Side-chain swaps in a nanobody against an acyl-CoA thioester hydrolase

The target was an acyl-CoA thioester hydrolase from Actinomycetes.

Target sequence: MATDARVADGGPGPALHSTTFRLSYADTDPAGILYYGAWFPWMERMQSEWFWLNDLRQDELKERHGFWTVTAHTACDYLEAVGLFDEIRIELRLGAVGRRSFEMLHRMVRTADDKVVARARIRIVAVSPGIDSVEIPALLRRHLDAWAQGARLTPTNSDQPTEATA

Starting nanobody sequence: QVQLVESGGGLVQPGGSLRLSCAASGFNFRNSLMNWVRQPPGKGLEWVSDIIDPGDPPTYVDSVEGRFTIIRDNDKKMVYLQMTSLKTEDTAVYYCAKDEVRGNYLVPAHEGQGTQVTVSS

Predicted starting complex, target first:
Amino acid sequence: MATDARVADGGPGPALHSTTFRLSYADTDPAGILYYGAWFPWMERMQSEWFWLNDLRQDELKERHGFWTVTAHTACDYLEAVGLFDEIRIELRLGAVGRRSFEMLHRMVRTADDKVVARARIRIVAVSPGIDSVEIPALLRRHLDAWAQGARLTPTNSDQPTEATA
Amino acid sequence: QVQLVESGGGLVQPGGSLRLSCAASGFNFRNSLMNWVRQPPGKGLEWVSDIIDPGDPPTYVDSVEGRFTIIRDNDKKMVYLQMTSLKTEDTAVYYCAKDEVRGNYLVPAHEGQGTQVTVSS
Repeated sequence: MATDARVADGGPGPALHSTTFRLSYADTDPAGILYYGAWFPWMERMQSEWFWLNDLRQDELKERHGFWTVTAHTACDYLEAVGLFDEIRIELRLGAVGRRSFEMLHRMVRTADDKVVARARIRIVAVSPGIDSVEIPALLRRHLDAWAQGARLTPTNSDQPTEATA
Repeated sequence: QVQLVESGGGLVQPGGSLRLSCAASGFNFRNSLMNWVRQPPGKGLEWVSDIIDPGDPPTYVDSVEGRFTIIRDNDKKMVYLQMTSLKTEDTAVYYCAKDEVRGNYLVPAHEGQGTQVTVSS
């Protein structure tokens, strides 16, 4: 599903990126209730996809670019109960960008009623190969700036050296 | 070796203020993410706030946002927590913590002995 380029928060800003999935037995306890940690693997997949689509393979960053990233603070608010087979849209936006870190913001939306059922804030820190924090390198900052100005992630396929996104 | 020494706790009335201090040594303080975590009576540890660099916005648990301010002084190797508008639910032992890298994550891994904050009328 294509990501909506318009950001809901803060006016014109970071592109909204999303993926939709249906909760399954992998996400729920035996009573059919969401396991409290179930959002984190999905959020990690969203994070990894952003790096992948920006040609910033996380497994190559140290050797090719002299930096890598680690996840620092994570917070997740559980706003509504969800259950087995609910369809969830996970939305990803860029949050605050600092000197050495930036935030990825997630909303989990139940598509049946368009209700926000959870939200999360993930702080990502640029680090040297020796694991000290570093200033966000120019390469990474360029991608974050593009995202902040509305550049969207597109699904990989045969499109689109000319794909200007709306 | 990592050493973190918290101080500045005490007994305060609701609505009051305190400033906690953390003196750090034995590691590269300037490039480390620093945290405050707390342990309320009879409960587990709760993360409160973190700070990386003056050019990065600090983060806070929602219950303290707007009331607490985390500050770092890289020259003195100090972290502070300025607490205002204190509530009885802020009663806890407060720990300063340094993160370590575990896989792809930074996790608070080293704490000092803590400093007691008691908010009581």

Every structure and binding outcome here was computed, and none was measured.

The modeled complex suggested that D56Q greatly loosened binding relative to the starting design, which served as the reference. The binder's Asp56 had nestled against the target's Gly98, Arg99 and Arg100, hydrogen bonding to the backbone from Arg99 to Ser101 and to the Ser101 side chain. With glutamine, the binder could not be placed reliably. A short, negative side chain probably suited this arginine-rich loop better than a longer, neutral one.

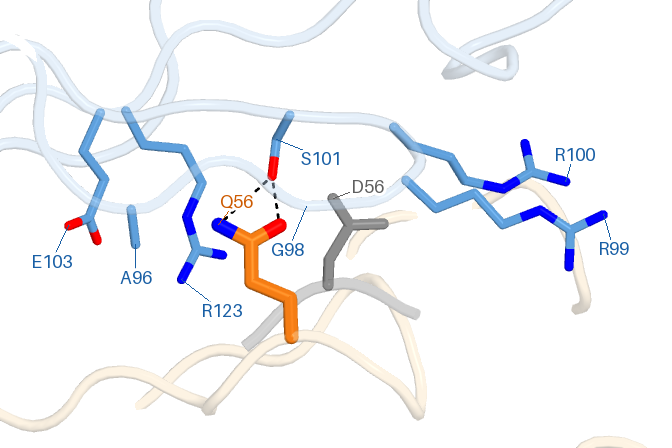
D56Q near target Arg99, Arg100 and Ser101, with the old side chain gray, the new one orange and target residues blue. These views use one predicted model apiece and draw its polar contacts as dashes; the description keeps to bonds found in a majority of the models.

The P57A variant showed essentially unchanged predicted binding. The binder's Pro57 hydrogen bonded to target Arg123 through its backbone, and alanine did the same. The proline ring therefore seemed dispensable, but the swap offered no gain and was not kept.

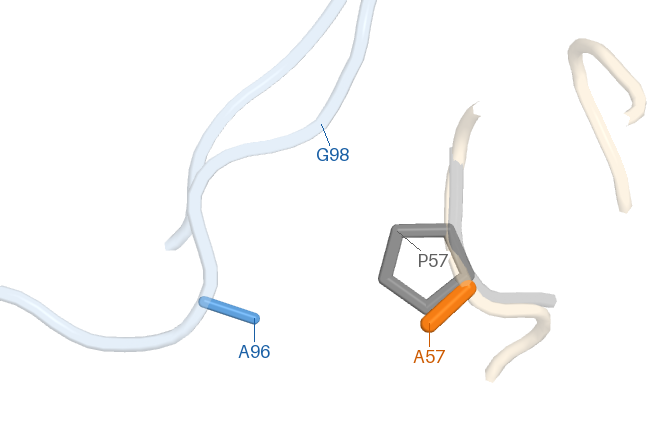
P57A beside target Ala96 and Gly98.

I52D was worth a look because it was predicted to impair binding. The binder's Ile52 had rested against target Arg100, Arg123 and Val125, whereas the variant had no convincing bound arrangement. Two nearby arginines might seem to invite an acid, but their side chains also have greasy stems. Together with the valine, these probably offered a surface better matched to isoleucine.

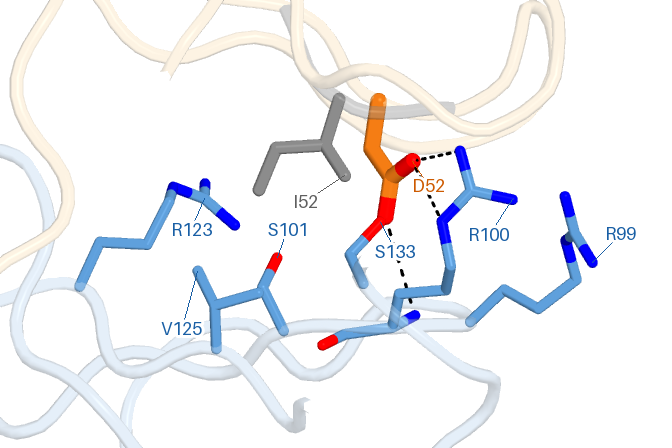
I52D among target Arg100, Arg123 and Val125.

Binding was evaluated for N28S, which neither helped nor hurt in the prediction. The binder's Asn28 had hydrogen bonded to target Asp132, which the shorter serine only grazed. Elsewhere, binder Val101 picked up contact with target Val70. The lost bond appeared to matter little, and the reference stayed as it was.

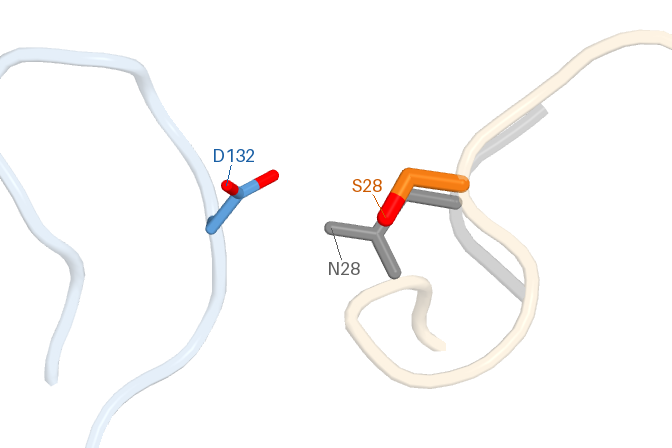
N28S next to target Asp132.

Calculations indicated that N31Y was roughly neutral toward complex formation. The binder's Asn31 had hydrogen bonded to target Arg100 and leaned on Asp132. Tyrosine gave up both interactions and lay against Arg100 instead, while the backbone bonds to target Ser133 persisted. The new packing may have offset the losses, and the swap was not adopted.

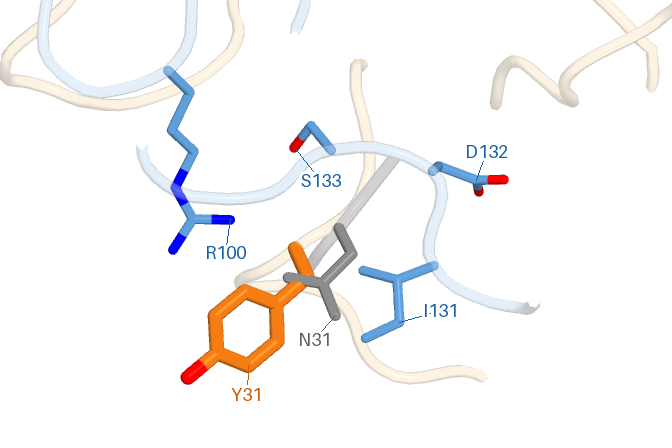
N31Y near target Arg100, Asp132 and Ser133.

Modeling suggested that L33D loosened binding compared with the reference. The binder's Leu33 had only brushed target Ala72 and Val125, yet aspartate left the complex without a dependable pose. Such light contact hardly explained the loss, though placing a charge beside nonpolar residues, where it would have to shed water, may have been costly.

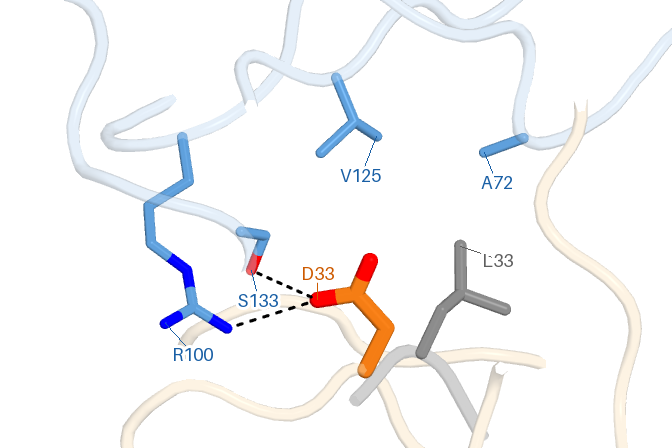
L33D near target Ala72 and Val125.

The N104S variant showed about the same computed binding as the reference. Binder Asn104 and its serine replacement both made a main-chain hydrogen bond with the backbone of target Thr71, which plausibly explained the tolerance. Binder Val101 again gained contact with target Val70, but the swap was left out.

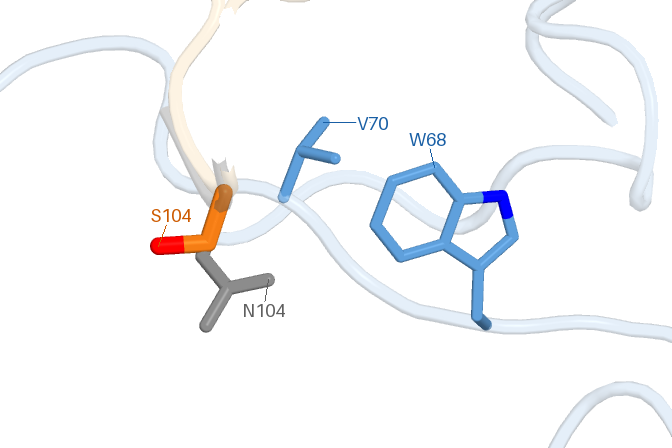
N104S beside target Trp68 and Val70.

D56F merited a look because it severely impaired predicted binding. No trustworthy pose emerged for this variant. Phenylalanine is bulky and cannot accept the hydrogen bonds that binder Asp56 received from the target's Arg99 to Ser101 stretch. Since polar glutamine had also fared very badly, the site seemed to need aspartate's compact size, its charge or both.

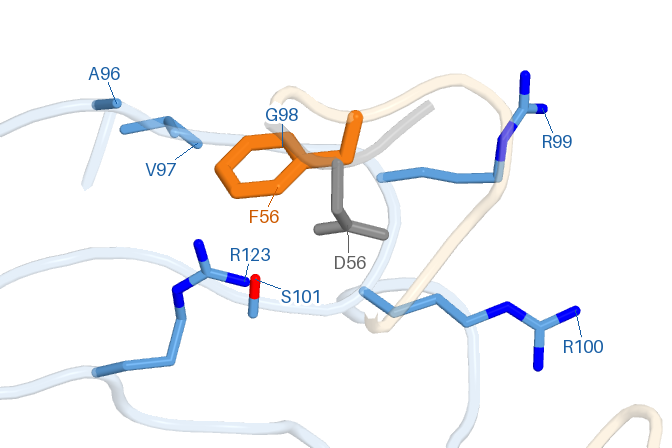
D56F laid onto the earlier design's pose, near target Gly98, Arg99, Arg100 and Ser101.

Binding was computed for P58Q, which made no appreciable difference. The binder's Pro58 had just reached target Arg123, and glutamine found no lasting partner. Binder Asp62 lost its salt bridge to target Arg121, while binder Val101 gained contact with target Val70. Position 58 looked peripheral, and proline stayed.

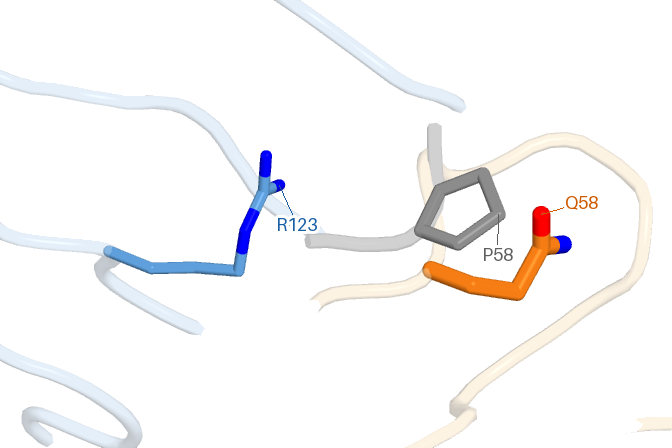
P58Q near target Arg123.

Calculations indicated that N31D favored complex formation. Where binder Asn31 had offered target Arg100 a hydrogen bond, aspartate formed a salt bridge, and it kept the backbone bonds to target Ser133. That attraction apparently outweighed the like charge of target Asp132 close by. Binder Asp53 and Val101 also gained packing against target Arg99 and Val70, respectively. Given the neutral result with tyrosine, charge was the likely benefit. This variant became the reference.

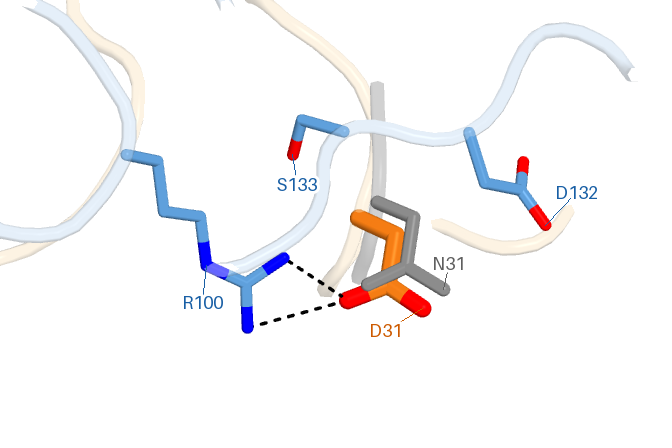
N31D with target Arg100, Asp132 and Ser133.

The modeled complex suggested that I52W bound far more loosely than the new reference. Binder Ile52 had fitted against target Arg100 and Arg123, and with tryptophan no reliable docking was found. The large ring system probably lacked room. Taken with I52D, this pointed to a position that needed both nonpolar character and moderate size.

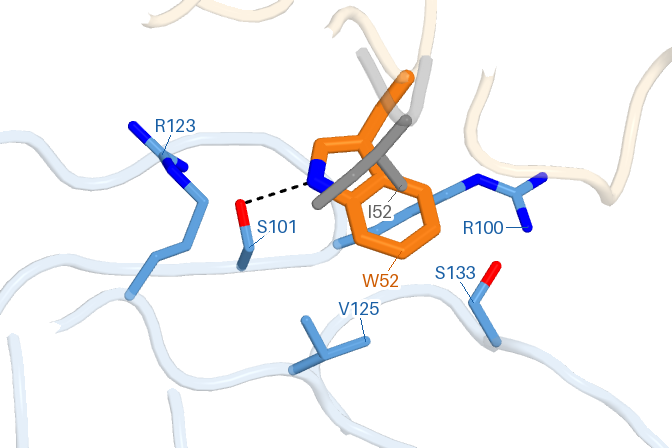
I52W among target Arg100, Arg123 and Val125.

The P57F variant showed better predicted binding. Binder Phe57 preserved proline's backbone hydrogen bond to target Arg123 and spread its ring across target Ala96, Val97, Gly98, Ser101, Phe102, Glu103 and Arg123. Because alanine had changed little here, the gain likely came from covering this surface rather than from removing proline. P57F joined N31D in the reference.

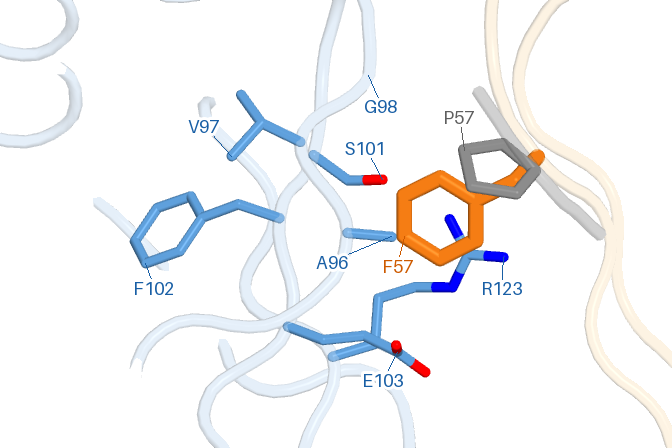
P57F with target Ala96 to Gly98, Ser101 to Glu103, and Arg123.

Y105F deserved a look because it impaired binding in the model. Binder Tyr105 and its phenylalanine replacement both sat against target Thr71, and the variant even gained a salt bridge between binder Glu65 and target Arg121. The contacts did not explain why removing the hydroxyl hurt. Tyrosine was retained.

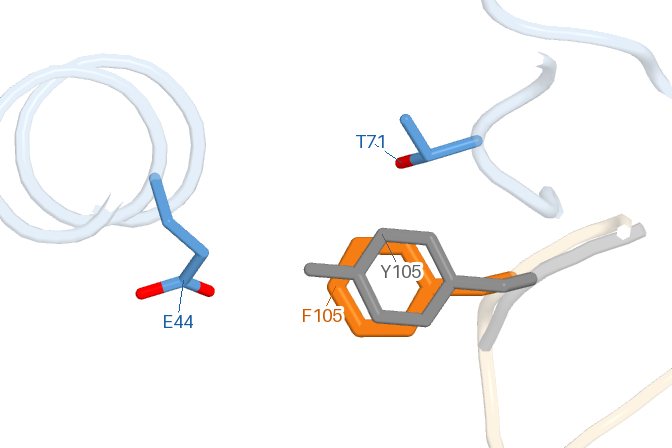
Y105F near target Glu44 and Thr71.

Binding was evaluated for D50Q + F57P + T59I + V101I, which together were predicted to help. In the reference, binder Asp50 formed a salt bridge with target Arg123, whereas glutamine hydrogen bonded to both that arginine and the backbone of target Ala72. Restoring binder Pro57 surrendered the broad aromatic packing but kept the backbone bond to target Arg123. Binder Thr59 had been touching target His73, and isoleucine reached both His73 and Arg123. At binder position 101, isoleucine contacted target Val127 where valine had met Ile131. Binder Ile52 lost contact with target Val125.

The new hydrogen bonds and nonpolar packing may have more than repaid the loss of the ring, but no single swap could be credited. All four entered the reference, which still carried N31D.

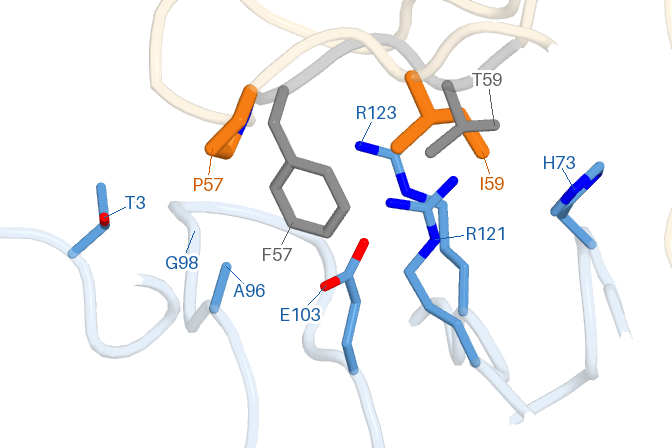
F57P + T59I near target His73, Ala96, Gly98, Glu103 and Arg123.

Calculations indicated that I101G disfavored complex formation. Binder Ile101 had pressed against target Val127, while glycine, lacking a side chain, only skimmed target Ile131. Binder Lys98 lost a salt bridge to target Asp132, and binder Leu106 lost contact with target Val125. Binder Asp31 traded contact with target Ile131 for the like-charged Asp132, to which binder Asn28 regained a hydrogen bond. A nonpolar side chain at 101 may thus have helped seat other parts of the binder too, and isoleucine stayed.

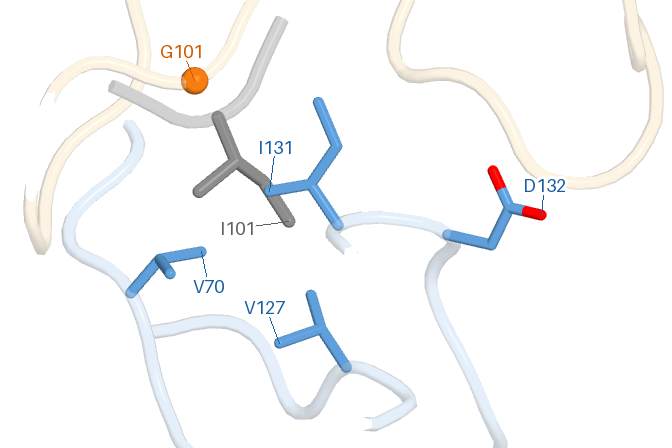
I101G near target Val70, Val127, Ile131 and Asp132.

The best design overall carried N31D + D50Q + T59I + V101I. It was predicted to bind far better than the starting nanobody, and its interface was modeled with confidence.

Final sequence: QVQLVESGGGLVQPGGSLRLSCAASGFNFRDSLMNWVRQPPGKGLEWVSQIIDPGDPPIYVDSVEGRFTIIRDNDKKMVYLQMTSLKTEDTAVYYCAKDEIRGNYLVPAHEGQGTQVTVSS

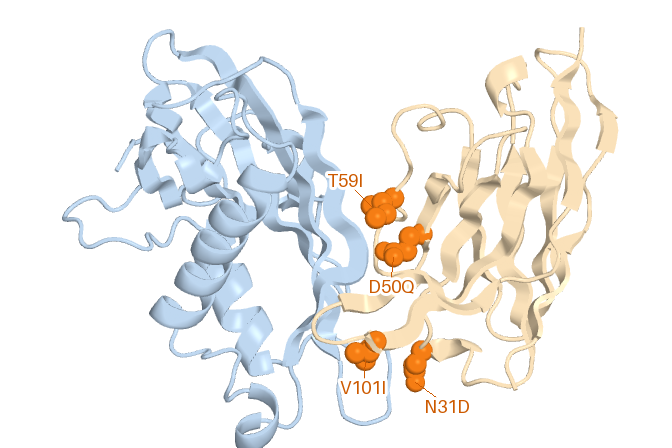
The whole final complex, with the target pale blue, the binder pale orange and the side chains that differ from the start as orange spheres.

The predictions favored a binder that met the target's Arg99 and Arg100 loop with short acidic side chains: Asp31 and Asp53 for salt bridges, and Asp56 for hydrogen bonds to the loop backbone and Ser101. Along the target's strands they favored mostly nonpolar binder residues, with Leu33 and Leu106 on Val125, Trp47 and Ile59 on His73, Ile52 on Arg123, and Ile101 on Val127. Binder Gln50 added a polar link between target Ala72 and Arg123, although Gln50, Ile59 and Ile101 improved on their predecessors only as part of a group. Phenylalanine at binder position 57 helped as a single swap but was never tested alongside them, and positions 28, 58 and 104 tolerated the swaps tried.

On the binder, the predictions argued against replacing Asp56 with a larger neutral residue, putting an acid at 33 or 52, crowding 52 with a bulky ring, removing the Tyr105 hydroxyl, or stripping the side chain from 101.